Nanobody variants against the putative monooxygenase YcnE

Target, YcnE: MITIIAKFNVLNGSVDEFKKCAVNVVRDTRKEKGNLAYKIYQSREDATKFTFIEEWLNDTAIEQHNNAKHFLQFLEDIKPLTEGDVQIEQLIKVPSVFC

Starting nanobody: EVQLVESGGGLVKPGGSLRLSCAASGFTVRVMNMAWFRQAPGKEREFVSAIAFLDRTSYARSVKGRFTISRDNAKNSLYLQMNSLRAEDTAVYYCAAQSYLRQTTDPNEFDYWGQGTLVTVSS

Predicted structure:
């Protein structure tokens, strides 16, 4: 099980359009067999900052997502809506019974 | 398992052109920060060009306007088109990839490297 944190910087005039794109990719990504969770959040401190929090079964699921039509379309649609680098970090859960 | 394999190096005259290729396996090039670095004999490895996750490109000042980075997602490959080559472009050229996405020109921040391909620009 792999958690992904992906952070986007959205252009000030593009927030509403980015939200529409994000809602669509969330809907389609949740249909993927290897997706365990896929959620979009907006920063309370800066309305132009957005974070995806994702849970994936394994690396194969992530690779299938990276090639999925809905994800590739999302990347094309948001390119003019965003600026700077996308920050992505992959995480594994620390087991609750680690002792 | 990530592998990067460069090709397309060779001997070329000043003012000539060359296209470098980097075939990737074990990951999808579309979702990686990828870059070209080069190292001339007796010099430190230096940044040449990068292409970021959303296809934003950057170039070292010495190559801007002459070199073009691109990727072909269908072939899972990275390219460097080098035009108007100069003697100072002579180096071993390396393909590199970064799984943690942060924009940088620091070679120590790249996780995966190819073996390099030699480019010689000489009369």
């Amino acid at each position: 099980m792999i958690t992904i944190i992906a952070k986007f910087n959205v252009l000030n005039g593009s927030v509403d359009e980015f939200k529409k794109c994000a809602v669509n990719v969330v809907r389609d990504t949740r249909k993927e067999k290897g997706n365990l969770a896929y959620k979009i959040y907006q920063s309370r401190e800066d309305a132009t900052k957005f974070t995806f929090i994702e849970e994936w079964l394994n690396d194969t699921a992530i690779e299938q997502h990276n090639n999925a039509k809905h994800f590739l379309q999302f990347l094309e649609d948001i390119k003019p809506l965003t600026e700077g680098d996308v920050q992505i970090e992959q995480l594994i859960k620390v087991p609750s019974v680690f002792c | 398992e990530v592998q990067l394999v460069e090709s397309g190096g060779g001997l070329v005259k000043p003012g000539g052109s060359l296209r470098l290729s980097c075939a990737a396996s074990g990951f999808t090039v579309r979702v990686m920060n990828m870059a070209w670095f080069r190292q001339a004999p007796g010099k430190e490895r230096e940044f040449v060009s990068a292409i970021a996750f959303l296809d934003r490109t950057s170039y070292a000042r010495s190559v801007k306007g002459r070199f073009t980075i691109s990727r072909d997602n269908a072939k899972n490959s990275l390219y460097l088109q080098m035009n108007s080559l100069r003697a100072e472009d002579t180096a071993v050229y390396y393909c590199a990839a970064q799984s943690y996405l942060r924009q940088t020109t620091d070679p120590n921040e790249f996780d995966y490297w190819g073996q390099g391909t030699l480019v010689t620009v000489s009369s």

The site spans a helical stretch of the target that includes N66, F71, L72, L75, E76, I78 and K79, a loop from T82 to V86, and the strand residues I4, F8, I88 and Q90. Numbering is sequential along each chain and follows no antibody scheme. All structures and binding effects are computed, with none measured. Each mutant is built on the current lead, the best design so far.

The first mutant combines F27L and T28N in CDR1 with F53L and S58K in CDR2. In the starting nanobody, F27 grazes target E63, T28 hydrogen-bonds to it, F53 rests on target L75, V86 and I88, and S58 has no stable contact. Predicted affinity rises sharply, and this becomes the current lead. The nanobody shifts: L53 keeps target L75 and V86, L54 gains target F8 and I78, and R30 bonds to the backbone of target L72. N28 and K58 make only glancing contacts. Better seating of CDR2 may explain the gain, but no single mutation can be credited.

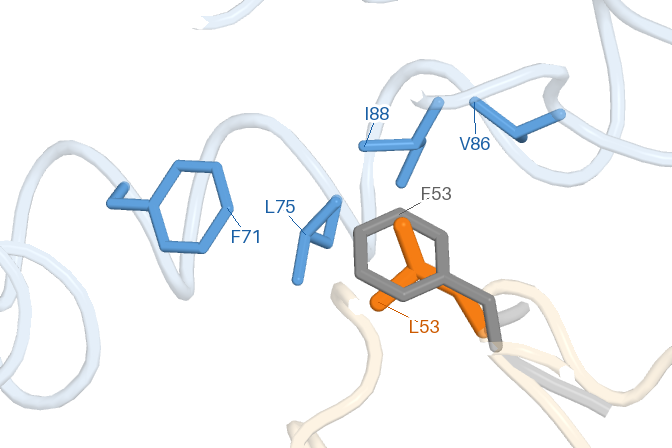
F53L beside target F71, L75, V86 and I88, with the old side chain gray, the new one orange and target residues blue. Here and below, any dashes link polar atoms that lie close in one sampled model; the discussion ignores those that don't recur across predictions.

L27F restores phenylalanine at a CDR1 position where leucine has no lasting target contact. The ranking hardly moves, and L27 stays. Phenylalanine makes no lasting contact either, suggesting that F27L contributes little to the earlier gain.

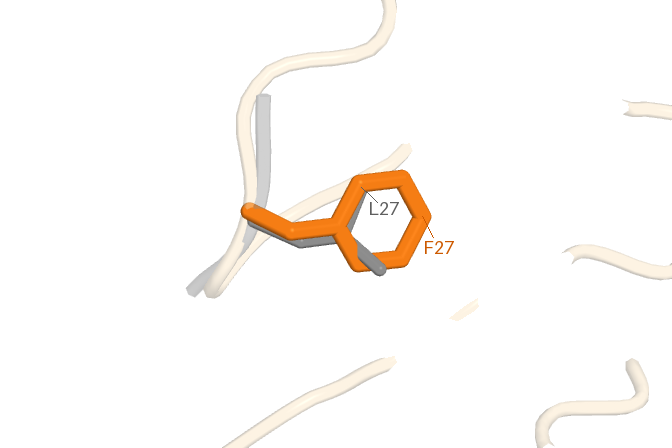
L27F, with no target residue near enough to draw.

L54W enlarges the CDR2 leucine nestled among target F8, L75, I78, K79 and V86. Predicted affinity falls steeply, and the lead is unchanged. The complex cannot be modelled reliably, but tryptophan is probably too bulky for this largely hydrophobic pocket.

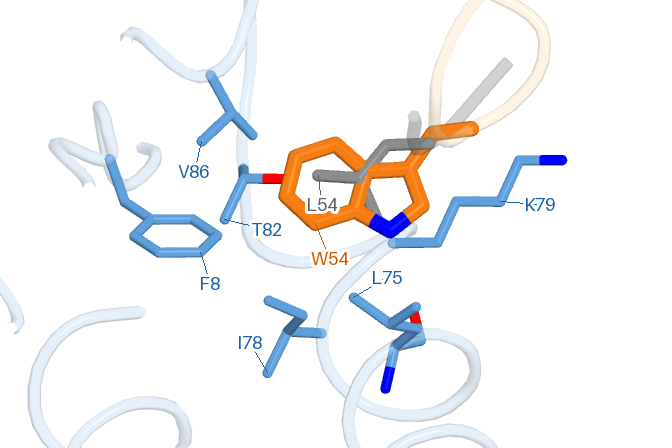
L54W with target F8, L75, I78, K79, T82 and V86.

V29I and R30G in CDR1 come with L53F and, in CDR3, Q103R. V29 has no stable contact, R30 holds target L72, L53 meets target L75 and V86, and Q103 bonds to the backbone of target V86 while touching I88. The mutant ranks far lower and is dropped. G30 loses the hold on target L72 and R103 loses the backbone bond, which may outweigh F53 reaching target I88.

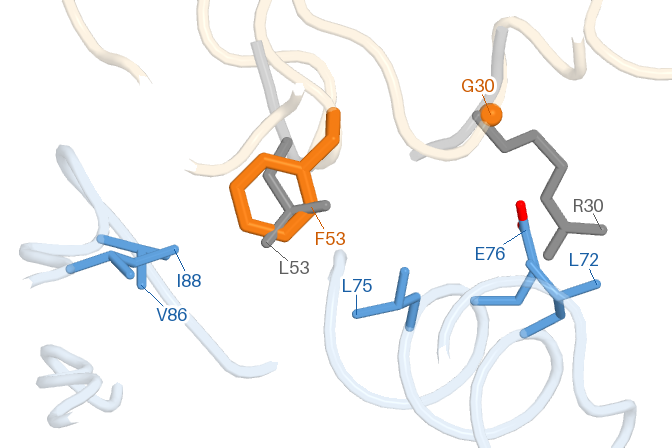
L53F and R30G with target L72, L75, E76, V86 and I88.

Another mutant joins V31T and M32N in CDR1 to S99D and Q103R in CDR3. V31 lies against target N66 and F71 and Q103 against target V86 and I88, while M32 and S99 lack steady partners. These mutations are expected to reduce affinity greatly, and none is kept. T31 only skims the surface, R103 disengages, and nanobody Y100 loses target N66 and F71, so a loosened grip on the helices is a plausible cause.

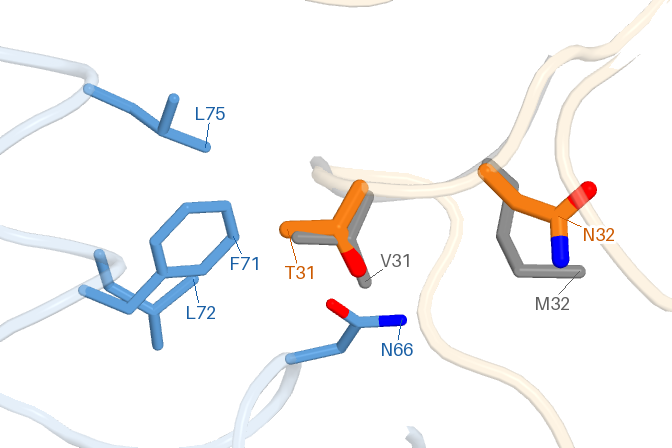
V31T and M32N with target N66, F71, L72 and L75.

L53F and K58S are next combined with Q103S and E109K in CDR3. L53 and Q103 both engage target V86, K58 brushes target D85, and E109 has no regular contact. Predicted affinity falls far below that of the lead, which stands. With no trustworthy placement of the nanobody, the contacts cannot say which mutation is responsible.

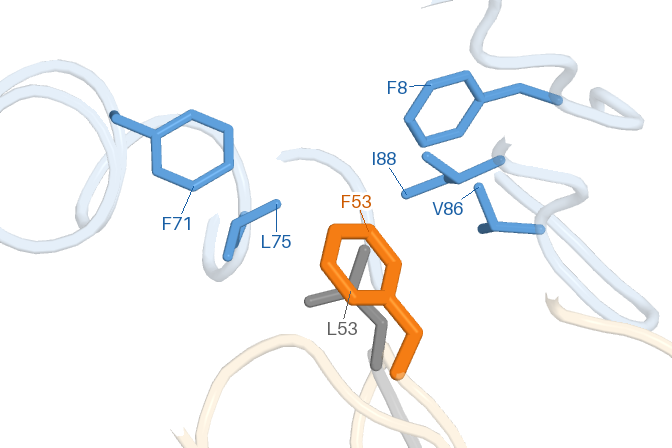
L53F with target F8, F71, L75, V86 and I88.

R30Q replaces the CDR1 arginine that leans on target L72 and bonds to its backbone. Predicted affinity rises, making this the current lead. Q30 preserves both interactions and adds a hydrogen bond to target E76, as does the nanobody's framework residue N73. The shorter glutamine seems well sized to present its amide to this helix.

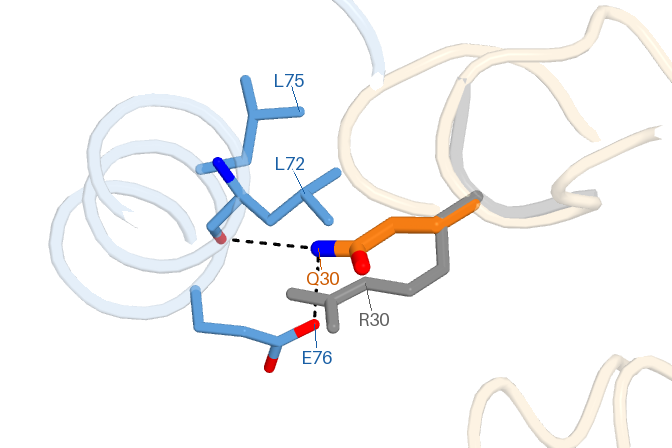
R30Q with target L72, L75 and E76.

Q30Y puts an aromatic ring in place of that link to target L72 and E76. It ranks lower, so Q30 remains. Tyrosine still bonds to target E76 but trades L72 for L75, and nanobody V31 and Y100 both lose target F71. The ring probably disturbs the neighboring fit.

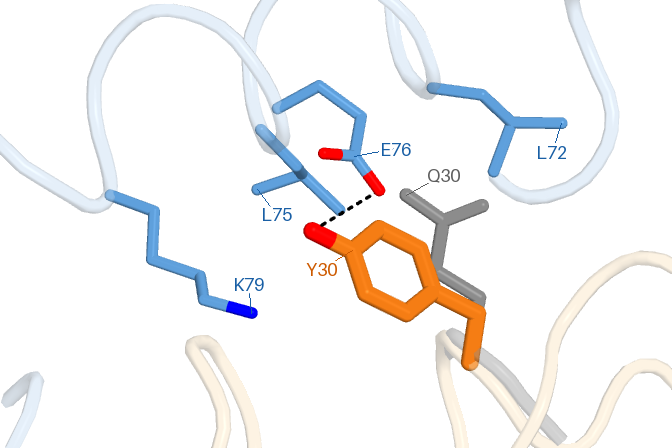
Q30Y with target L72, L75, E76 and K79.

L54V shortens the side chain lying among target F8, L75, I78, K79 and V86. This is expected to reduce affinity, and leucine is retained. Valine keeps only target I78; though hydrophobic, it appears too short to fill the pocket.

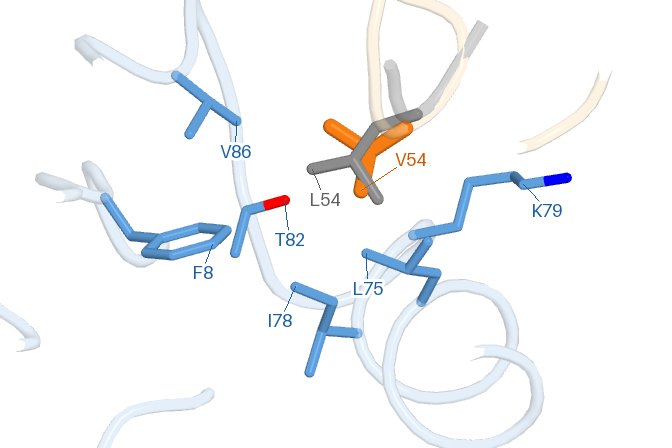
L54V with target F8, L75, I78, K79, T82 and V86.

L54R, D55Y and K58S in CDR2 accompany Y100N in CDR3. In the lead, L54 fills its pocket, D55 forms a salt bridge with target K79, K58 grazes target D85, and Y100 bonds to target N66 while covering F71 and I88. The mutant ranks far lower and is set aside. No dependable binding geometry emerges, although placing a charge in a hydrophobic pocket and removing the salt bridge and ring could all contribute.

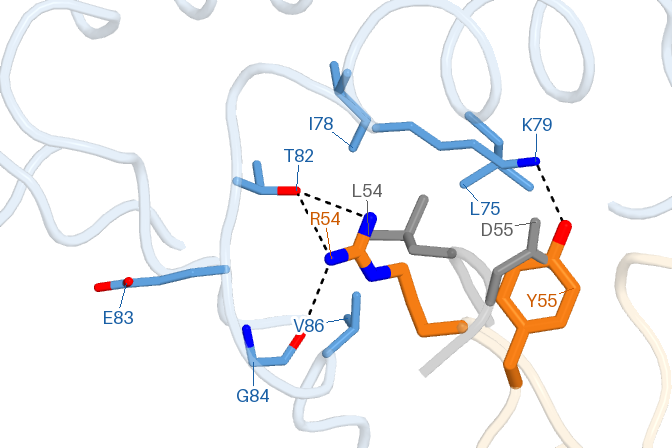
L54R and D55Y with target L75, I78, K79, T82, E83, G84 and V86.

L53I, L54P, Y100T and L101R alter the same two loops. L53 and L54 share target L75 and V86, Y100 spans target N66, F71 and I88, and L101 meets target I4, I88 and Q90. Predicted affinity falls heavily, leaving the lead in place. The modelled arrangement is uncertain, but proline may distort CDR2 while the CDR3 mutations remove hydrophobic surface.

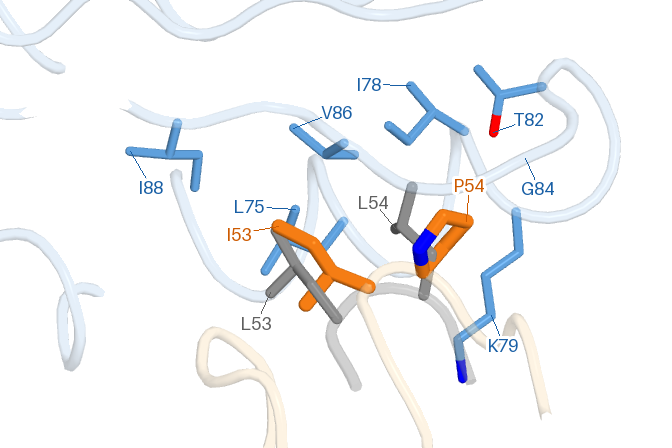
L54P and L53I with target L75, I78, K79, T82, G84, V86 and I88.

L54F places a ring where leucine contacts target F8, L75, I78, K79 and V86. The mutant ranks lower and is not adopted. Phenylalanine reaches the same residues, yet nanobody Q30 loses target L72 and V31 loses target F71. Accommodating the ring apparently costs contacts in CDR1.

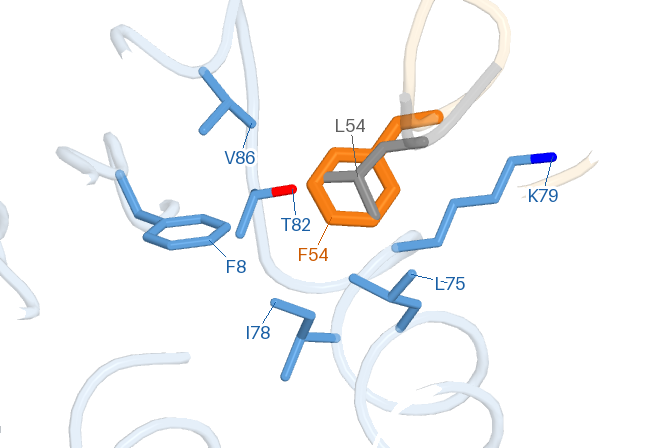
L54F with target F8, L75, I78, K79, T82 and V86.

D55Q removes the CDR2 negative charge paired with target K79. Predicted affinity falls, and D55 stays. Glutamine still touches the lysine but cannot form a salt bridge, which points to the charge as the useful feature.

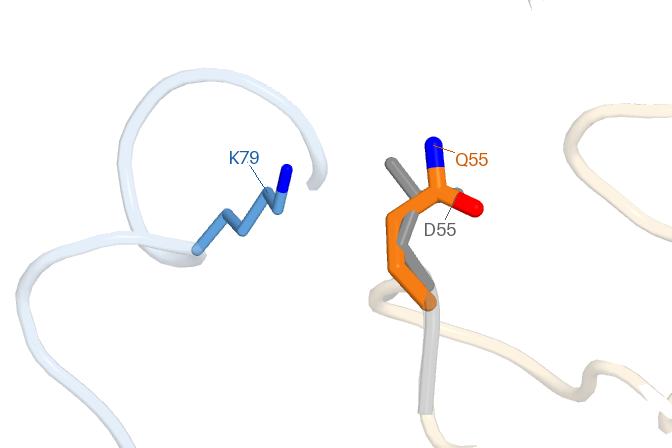
D55Q with target K79.

L54F, D55P, Y100Q and L101I together change the pocket leucine, the partner of target K79, and the CDR3 pair resting on target I88. A large reduction in affinity is expected, and the lead holds. The model cannot place this mutant with confidence. L54F and loss of the D55 charge are each unfavorable alone, so both may contribute here.

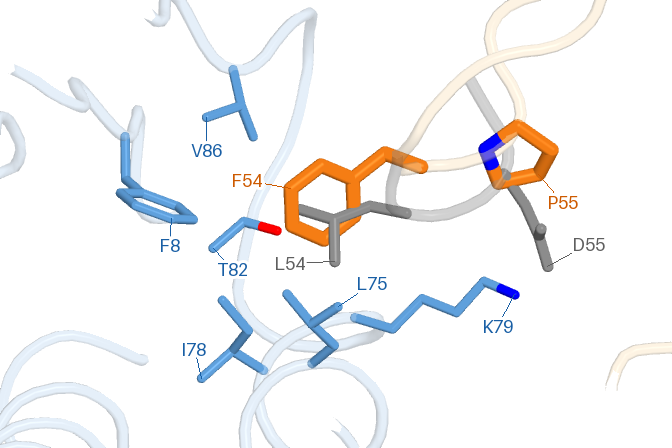
L54F and D55P with target F8, L75, I78, K79, T82 and V86.

Q98V changes a CDR3 glutamine with no persistent target contact. It is expected to enhance affinity, and the mutant becomes the current lead. Valine has no such contact either, so the contacts do not explain the gain; an effect on loop shape is one possibility.

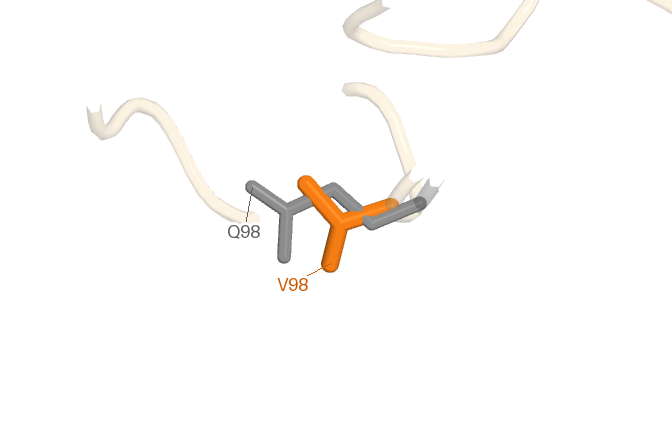
Q98V, with no target residue near enough to draw.

L54F is now tried alongside V98, again replacing the leucine in the pocket around target F8 and I78. Predicted affinity falls, and L54 is kept. As before, the pocket contacts survive while CDR1 loses target L72 and F71, strengthening the inference that the ring is too large.

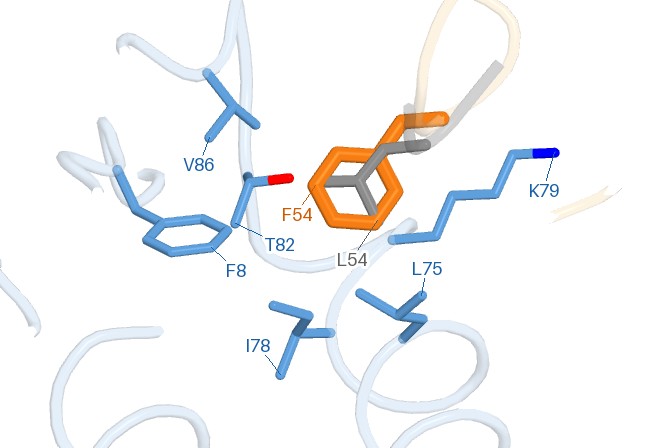
L54F among target F8, L75, I78, K79, T82 and V86.

Y100V replaces the CDR3 tyrosine that bonds to target N66 and lies across F71 and I88. This mutant ranks lower and is discarded. Valine only grazes target N66 and I88, and CDR1 again loses target L72 and F71. Tyrosine's reach and hydrogen bond likely help seat both loops.

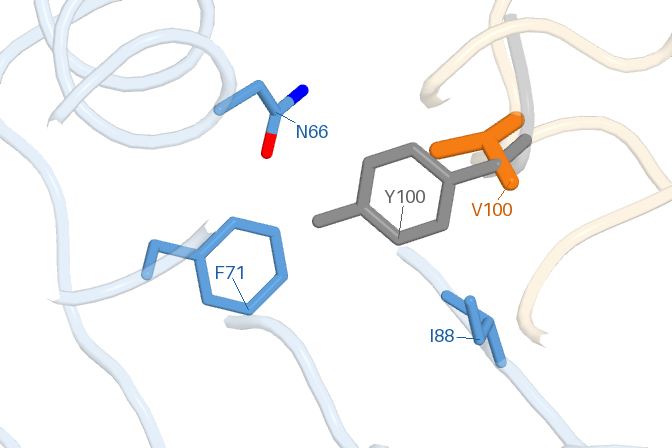
Y100V with target N66, F71 and I88.

R56F swaps out the CDR2 arginine that hydrogen-bonds to target T82 and G84 and rests against E83. Predicted affinity is essentially unchanged, so R56 remains. Phenylalanine lies on target G84 and D85, and nanobody Q103 gains bonds to target D85 and the I88 backbone, perhaps offsetting those lost.

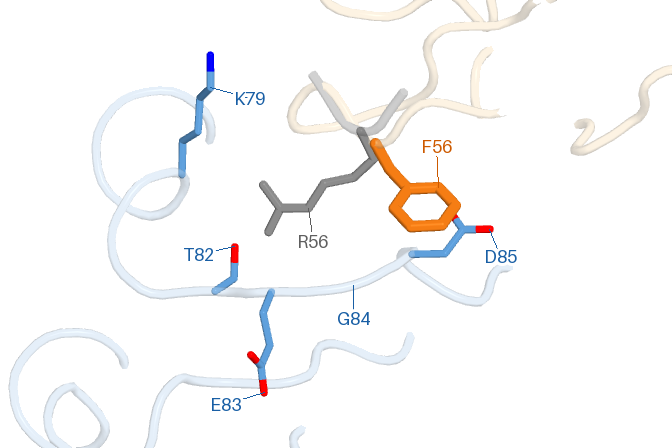
R56F with target K79, T82, E83, G84 and D85.

The best design overall carries F27L, T28N, R30Q, F53L, S58K and Q98V. It ranks far higher than the start, and its interface is predicted with confidence.

Final nanobody: EVQLVESGGGLVKPGGSLRLSCAASGLNVQVMNMAWFRQAPGKEREFVSAIALLDRTKYARSVKGRFTISRDNAKNSLYLQMNSLRAEDTAVYYCAAVSYLRQTTDPNEFDYWGQGTLVTVSS

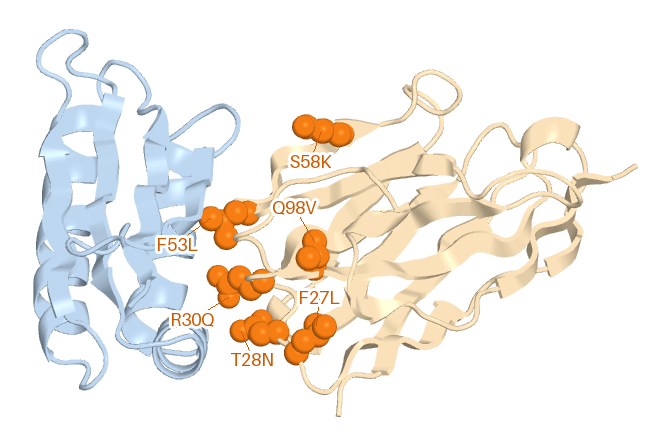
The whole final complex, with the target pale blue, the nanobody pale orange and side chains that differ from the start as orange spheres.

The predictions favor a closely fitted hydrophobic center with polar partners around it. Nanobody position 54 suits leucine, which fills the pocket of target F8, L75, I78, K79 and V86. Position 55 favors a negative charge facing target K79, position 30 a glutamine linking target L72 and E76, and position 100 a tyrosine spanning target N66, F71 and I88. Valine is preferred to glutamine at 98 without a clear structural reason. Nanobody V31, L53 and L101 extend the hydrophobic surface, and K58 pairs with target D85 in the final model, though none is tested alone. Positions 27 and 56 tolerate phenylalanine. The predictions argue against shrinking or enlarging the side chain at 54, neutralizing 55, placing tyrosine at 30, or trading the ring at 100 for a small side chain.